Researcher: The target is the septum formation inhibitor Maf from Bacteroidota, possibly just one domain of it: MFFSRTKDACNSSFLQCKRRNLTADTIVYFKGKVFNKPKNEQEALTMLSALSENTHTVFTAVALKYQGYSNTFYDSADVHFTKLSLQELQFYISNYKPFDKAGSYGVQDWLGYIGIESVKGSFYTVMGLPVHKVYQELKRINSFWA

The starting design is a 66-residue minibinder: SLSAEEILEKYKDELAEFSPERRAMFRKIFKKMYELDPDADGHETFRQLLDFFKTDEMKELFKELQ

Folding the sequences together gives this model.
């Protein structure tokens, strides 16, 4: 599941207007700085070098529309990277090209599984959709179990 | 240094074009960011968060609800 594609509509960037019931967008926050998508390899390296061996916060904003109902909300999660060498960061950037990802990484990429030591909060918020909050909202609207 | 509310008030005109929902989310996220690092430059954090909220992706996120 990729955040950019999830944001565009339930599996397709080219069908936004036909399936736009749920959209999300993500940023990374670290020590007063808001990291969005890097403009190039150097910016990606700068972002990841700053996050290495540090804790940062991922914020994911969500818009939900369903049968005339609409709501917006966000969730956040803290992510801690182990120390990541320059060579590991350069390898990741060259091979995964994370220029469409806030903070220059995807949690499901190689860097995520070798470098993320802990997550405080929802892992799925870090992936880019706080599914637990989306489910809670849908349950409130539809009374799935009541 | 200013509190989160004082920074939000200082720059409230920057948010004037936002819908009520968009403005409310901006304020909530900014306050949370400021809580995480109260010694950070809140003016710069505000500007950077504003830049994010003005991206095409965020405009589309709120536009489909309005």
């Amino acid at each position: 599941m990729f955040f950019s594609r999830t944001k565009d509509a339930c599996n397709s960037s080219f069908l936004q207007c036909k399936r736009r019931n749920l959209t999300a967008d993500t940023i990374v926050y670290f020590k007063g700085k808001v990291f969005n998508k890097p403009k190039n390899e150097q910016e990606a390296l700068t972002m990841l070098s700053a996050l290495s061996e540090n804790t940062h916060t991922v914020f994911t904003a969500v818009a939900l529309k369903y049968q005339g109902y609409s709501n917006t909300f966000y969730d956040s999660a803290d992510v801690h990277f182990t120390k990541l060498s320059l060579q590991e960061l350069q390898f990741y950037i060259s091979n995964y090209k994370p220029f469409d990802k806030a903070g220059s990484y995807g949690v499901q990429d190689w860097l995520g599984y070798i470098g993320i030591e802990s997550v405080k909060g929802s892992f799925y918020t870090v992936m880019g959709l706080p599914v637990h909050k989306v489910y809670q909202e849908l349950k409130r609207i539809n009374s799935f179990w009541a | 240094s200013l509190s989160a509310e004082e920074i939000l008030e200082k720059y409230k005109d920057e948010l004037a074009e936002f819908s009520p929902e968009r403005r409310a989310m901006f304020r909530k996220i900014f306050k949370k960011m400021y809580e995480l690092d109260p010694d950070a430059d809140g003016h710069e954090t505000f500007r950077q968060l504003l830049d994010f909220f003005k991206t095409d992706e965020m405009k589309e996120l709120f536009k489909e609800l309005q």

Where does it sit?

Modeller: All structures and outcomes here are model predictions, untested by experiment. The binder lies across the target's strands. On its second helix, Met25, Ile29, Lys32, Met33 and Leu36 cover a patch that includes target Tyr29, Phe59 and Tyr74. Its third helix runs past target Ile27 and Val34, and its fourth reaches target Thr23, Asp25, Ala63 and Thr72.

Researcher: The first candidate is Leu61→Met, in the binder's fourth helix. The leucine rests against target Thr23, Ala24, Ala61 and Ala63. What happens?

Modeller: It scores above the start and becomes the running best. Methionine gives up target Thr23 but adds Asp25 and Val62, while binder Glu64 gains a backbone hydrogen bond with target Lys65. A flexible, unbranched chain probably settles more easily over these small residues.

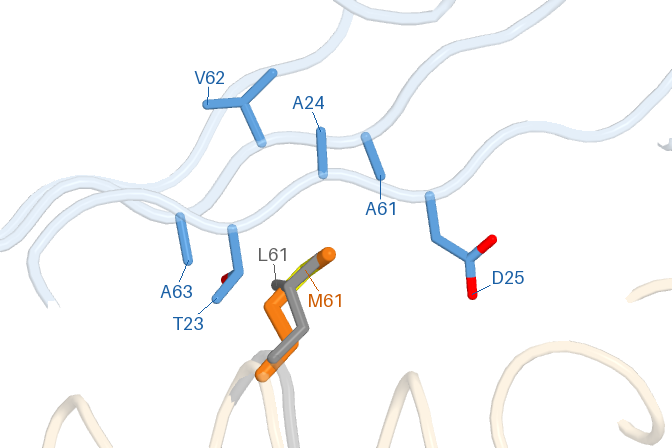
Leu61→Met beside target Thr23 to Asp25 and Ala61 to Ala63, with the old side chain gray, the new one orange and target residues blue. Dashes in these pictures mark polar contacts in a single prediction; the text goes by what most predictions agree on, which may be fewer bonds.

Researcher: Binder Met61 now touches target Ala24, Asp25, Ala61, Val62 and Ala63. What about Met61→Thr?

Modeller: That is a large predicted loss. Threonine hydrogen-bonds with target Thr23 and Asp25 but no longer reaches the stretch from Ala61 to Ala63. The polar contacts apparently cannot replace that nonpolar cover.

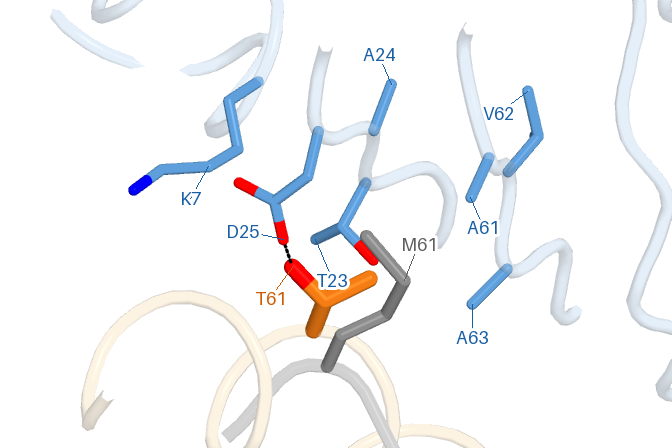
Met61→Thr with target Thr23, Asp25, Ala61 and Ala63.

Researcher: And Met61→Ile, replacing the same contacts with a nonpolar side chain?

Modeller: It scores far below the running best. Isoleucine touches target Thr23, Ala24, Asp25 and Ala63, but misses Ala61 and Val62. Being nonpolar seems insufficient, and branching next to the backbone may restrict its fit.

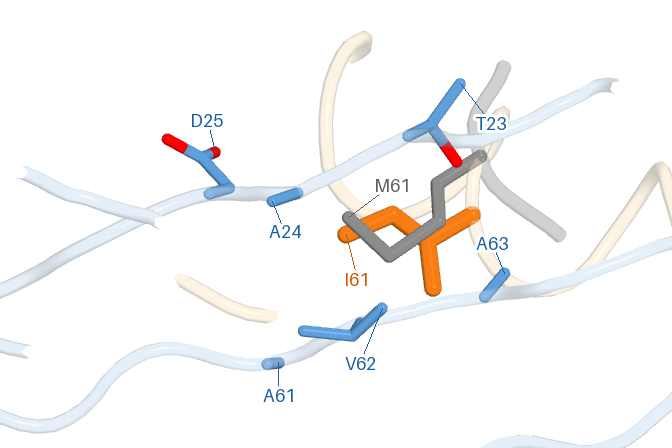
Met61→Ile with target Ala24, Ala61, Val62 and Ala63.

Researcher: Binder Glu57, also in the fourth helix, sits near the like charge of target Asp25. How does Glu57→Ile fare?

Modeller: It is predicted to impair binding. Isoleucine lies against target Asp25, and binder Met61 loses touch with that residue. The repulsion goes, but a nonpolar group may be a poor neighbour for a carboxylate that needs water or hydrogen bonds.

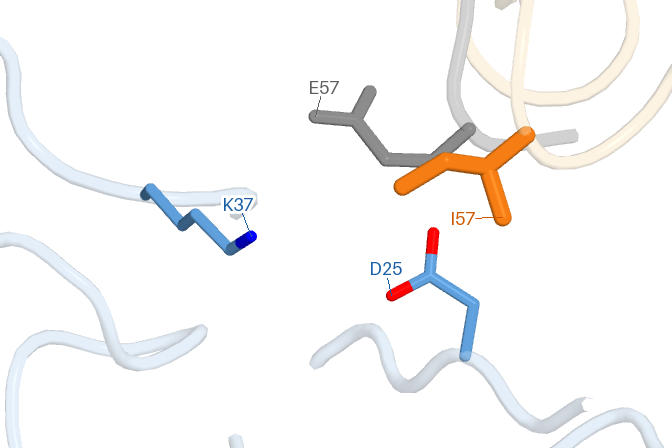
Glu57→Ile with target Asp25 and Lys37.

Researcher: What does Met61→Trp do where the methionine covers target Ala24, Ala61 and their neighbours?

Modeller: By the score, it is far inferior. Tryptophan hydrogen-bonds to target Thr23 and touches Ala61, Val62, Ala63 and Thr72, while binder Phe62 loses its contact with target Thr72. The bulky ring may crowd the adjacent side chain out.

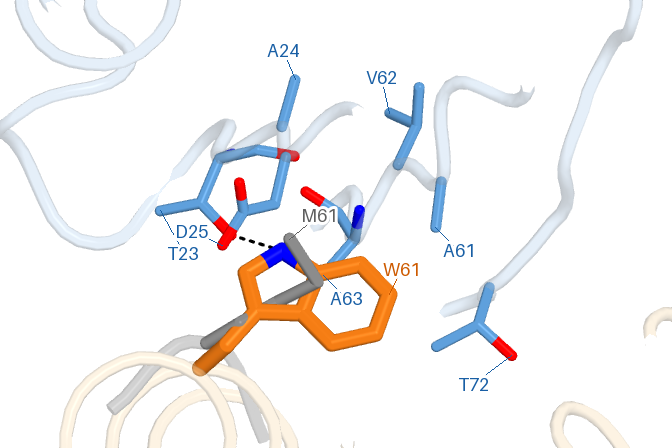
Met61→Trp with target Thr23, Ala61, Ala63 and Thr72.

Researcher: In the binder's third helix, Phe52 leans on target Asp25 and Ile27. What comes of Phe52→Ser?

Modeller: The score hardly moves, so phenylalanine stays. Serine only grazes target Ile27, Val34 and Asn36, while binder Met58 picks up Asp25 and Ile27 on the target. Either the ring contributes little or that neighbour compensates.

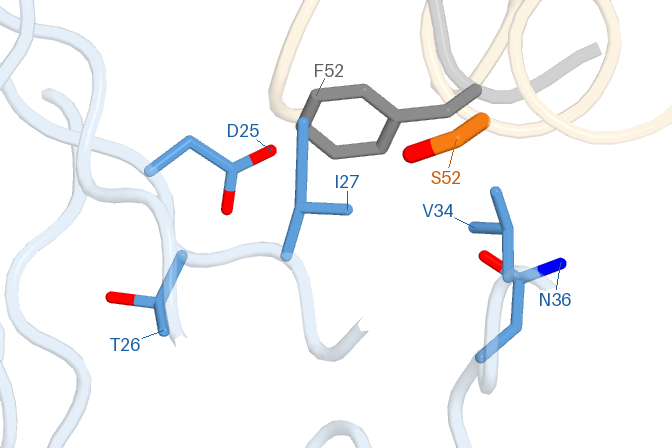
Phe52→Ser with target Asp25, Ile27, Val34 and Asn36.

Researcher: Take Met61→Phe, again replacing the chain that spans target Ala24 to Ala63 across the strands.

Modeller: The predicted loss is large. Phenylalanine keeps most of those partners, trading target Asp25 for Thr23, but hydrogen bonds disappear between binder Asp37 and target Tyr29 and between binder Glu64 and target Lys65. A rigid ring may shift how the whole binder sits.

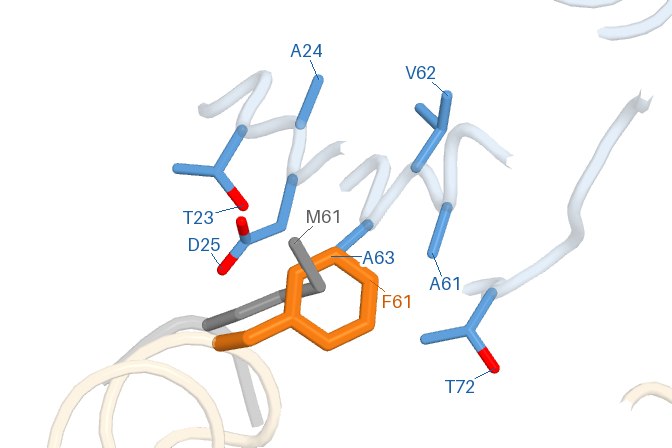
Met61→Phe with target Thr23, Ala24, Ala61 and Ala63.

Researcher: Lys32, in the binder's second helix, lies against target Phe59. How about Lys32→Met?

Modeller: That candidate falls far below the running best. Methionine still touches target Phe59, so the contacts don't explain it. Lysine's positive charge may matter, perhaps through attraction to the aromatic ring.

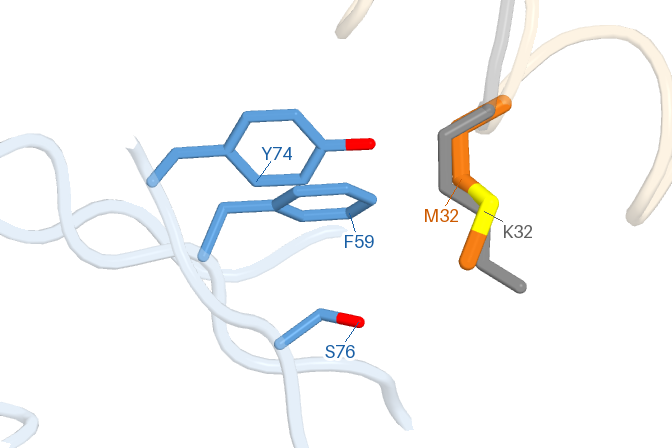
Lys32→Met with target Phe59, Tyr74 and Ser76.

Researcher: Binder Met58, in the fourth helix, only brushes target Asp25 and Ala61. What does Met58→Thr give?

Modeller: It is predicted to impair binding severely. Threonine just skims target Asp25, and binder Met61 loses target Ala24 and Asp25. Met58 may support that neighbour one turn along the helix, and threonine also favors helices less.

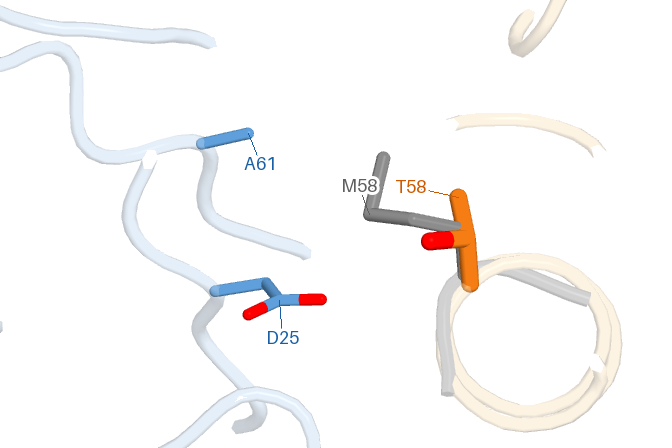
Met58→Thr with target Asp25 and Ala61.

Researcher: What about Phe52→Lys, where the binder's ring meets target Asp25 and Ile27?

Modeller: It gives a predicted gain and becomes the running best, with Met61 retained. Lysine forms a salt bridge with target Asp25 and still lies against Ile27. Binder Glu57 also no longer sits close to that aspartate. A hydrocarbon stem with a positive tip probably suits these adjoining nonpolar and acidic residues.

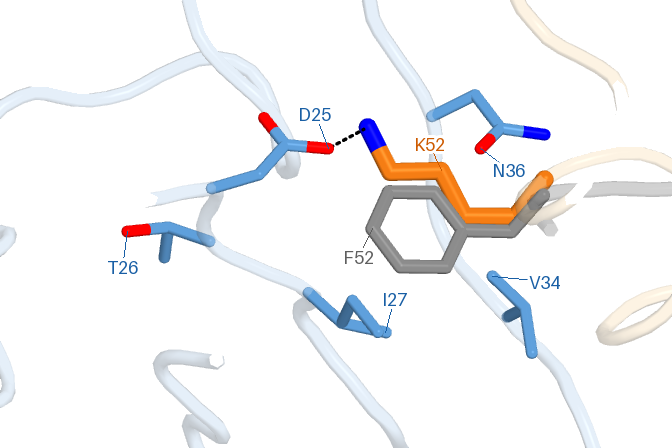
Phe52→Lys with target Asp25, Ile27 and Val34.

Researcher: In this design, binder Glu57 has a salt bridge with target Lys37. How does Glu57→Ser compare?

Modeller: It scores about level and is not carried forward. Serine hydrogen-bonds to target Asp25 instead. One polar interaction seems to stand in for another, an option isoleucine lacks.

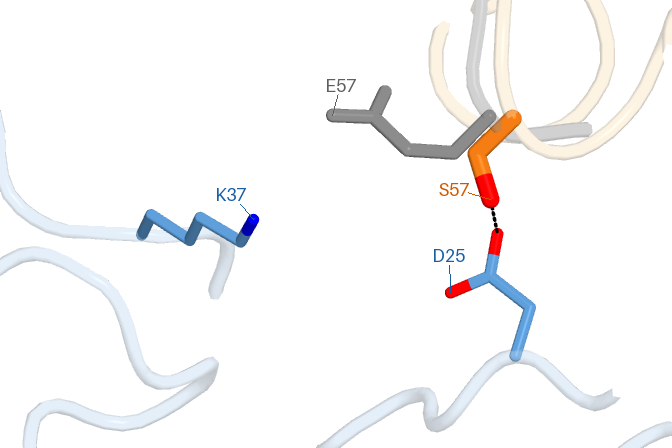
Glu57→Ser with target Asp25 and Lys37.

Researcher: Gln48, in the binder's third helix, touches target Val34 and hydrogen-bonds to its backbone. And Gln48→Ser?

Modeller: There is no real change in score, and glutamine stays. Serine keeps both interactions with target Val34, suggesting that a shorter polar side chain can do the same job.

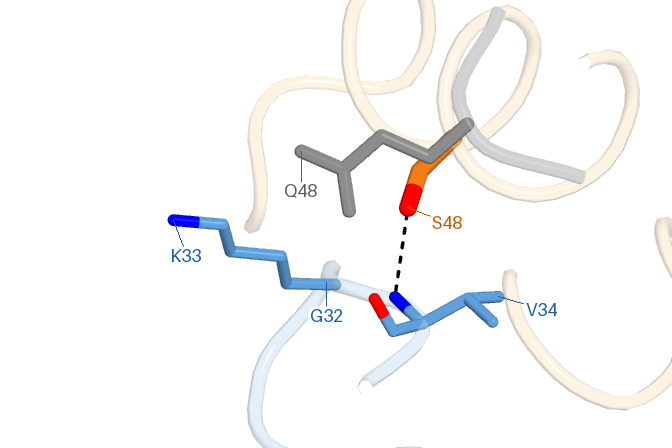
Gln48→Ser with target Gly32, Lys33 and Val34.

Researcher: Binder Phe62, in the fourth helix, rests on target Thr72. What follows from Phe62→Glu?

Modeller: A large predicted loss. Glutamate makes no lasting contact with the target, and binder Lys28 loses target Tyr74. The nonpolar ring probably seals this part of the interface, whereas a carboxylate prefers water.

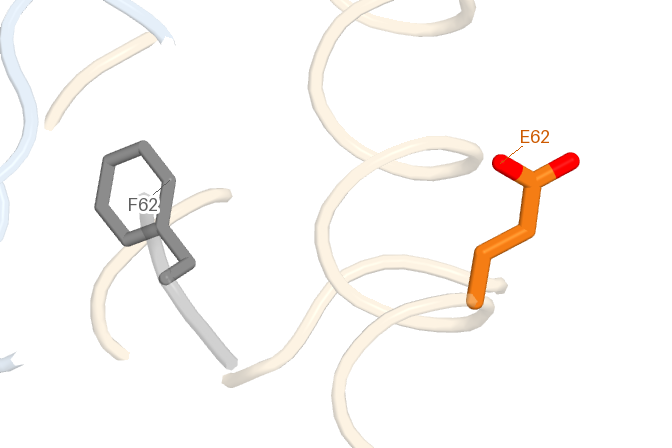
Phe62→Glu, with the old binder overlaid on the new pose and no target residue near enough to draw.

Researcher: Lys28, in the binder's second helix, lies along target Tyr74. What does Lys28→Gln do?

Modeller: The two score much the same, so lysine remains. Glutamine also lies along target Tyr74, which suggests that the charge is dispensable here.

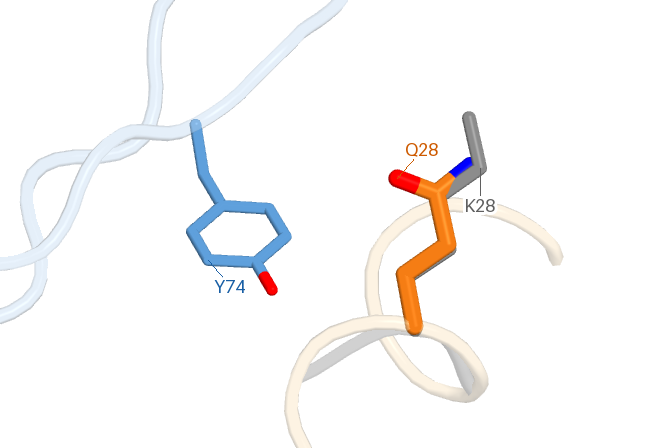
Lys28→Gln with target Tyr74.

Researcher: Glu60, in the binder's fourth helix, has no consistent contact with the target. How does Glu60→Ala fare?

Modeller: Predicted binding is essentially unchanged, and the edit is not kept. Alanine makes no stable contact either, and both residues suit a helix, so probably little is at stake.

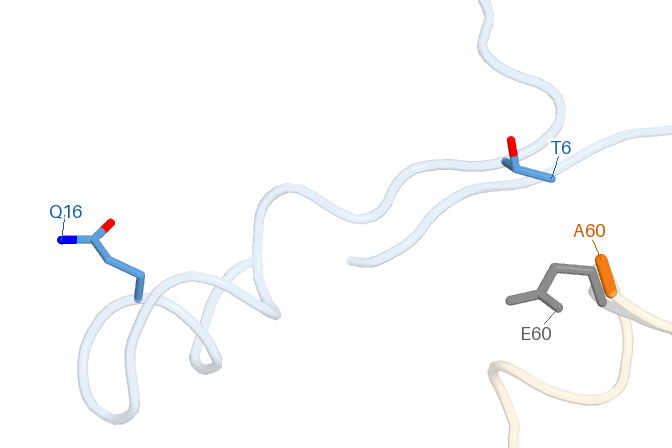
Glu60→Ala with target Thr6 and Gln16.

Researcher: Binder Lys52 pairs with target Asp25 and touches Ile27. What about Lys52→Pro?

Modeller: It is far inferior by the score. Proline touches target Ile27 and Val34 but has no salt bridge, and binder Asp37 and Thr45 lose packing against target Lys31 and Gly32, respectively. Since serine is tolerated without that bridge, proline probably also distorts the helix, as it cannot donate a backbone hydrogen bond.

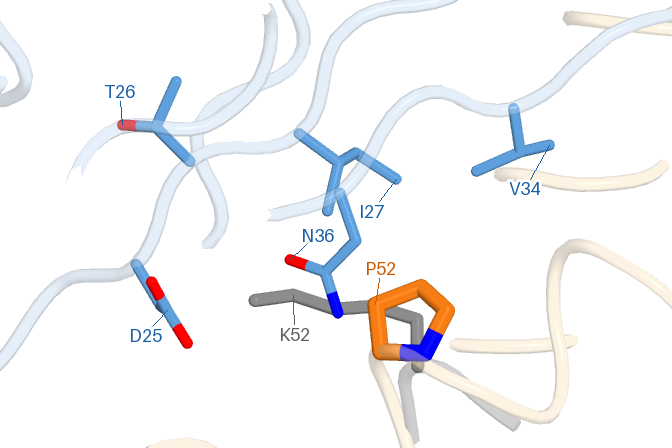
Lys52→Pro with target Asp25, Ile27 and Val34.

Researcher: And Lys28→Ile, at the binder's contact with target Tyr74?

Modeller: That scores far below the running best. Isoleucine keeps target Tyr74 and adds Thr72, but binder Asp37 switches its hydrogen bond from target Tyr29 to the backbone of Gly32. A stiff, branched side chain may nudge the helix where flexible lysine and glutamine do not.

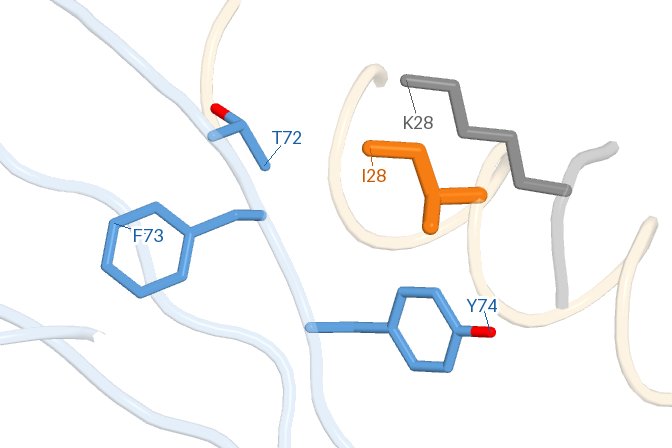
Lys28→Ile with target Thr72, Phe73 and Tyr74.

Researcher: What does Phe62→His do in place of the binder ring that touches target Thr72?

Modeller: It is predicted to impair binding, though less than glutamate. Histidine holds no persistent target contact, although binder Lys52 gains a hydrogen bond to the backbone of target Thr26. A smaller, more polar ring seems unable to replace phenylalanine's packing.

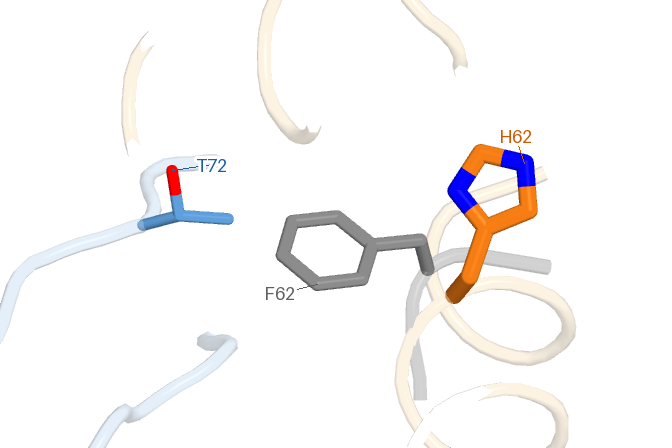
Phe62→His with target Thr72.

Researcher: Which design is best overall?

Modeller: The one carrying Phe52→Lys/Leu61→Met. It scores far above the start, and its interface is predicted with confidence: SLSAEEILEKYKDELAEFSPERRAMFRKIFKKMYELDPDADGHETFRQLLDKFKTDEMKEMFKELQ

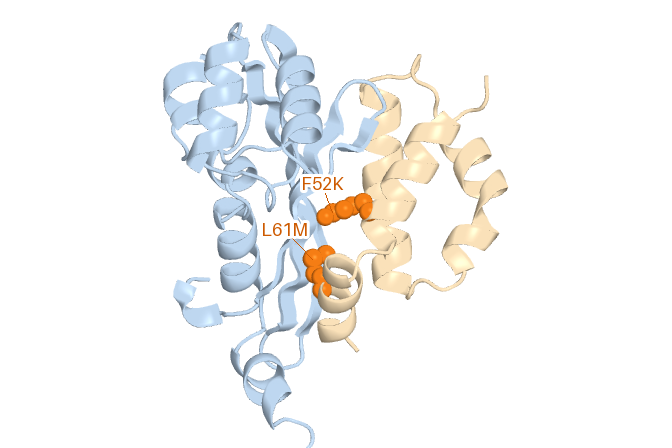
The final complex, with the target pale blue, the binder pale orange and the side chains that differ from the start as orange spheres.

Researcher: So what does this target want from a binder?

Modeller: The predictions favor flexible, unbranched side chains at several key positions. On the binder, that means methionine at 61 over the target's alanines, methionine at 58 beside it, and lysine at 52 to meet both target Asp25 and Ile27. They also favor keeping binder Lys32 against target Phe59 and binder Phe62 against target Thr72.

Binder Met25, Ile29, Met33 and Leu36 supply nonpolar cover around the target's aromatic residues, and binder Asp37 hydrogen-bonds to target Tyr29, though no edit tests these directly. Binder positions 28, 48 and 57 accept the polar alternatives tried, and 60 accepts alanine.

The binder changes to avoid, according to the predictions, are branched or aromatic residues at 61, isoleucine at 28 or 57, threonine at 58, methionine at 32, polar residues at 62 and proline at 52.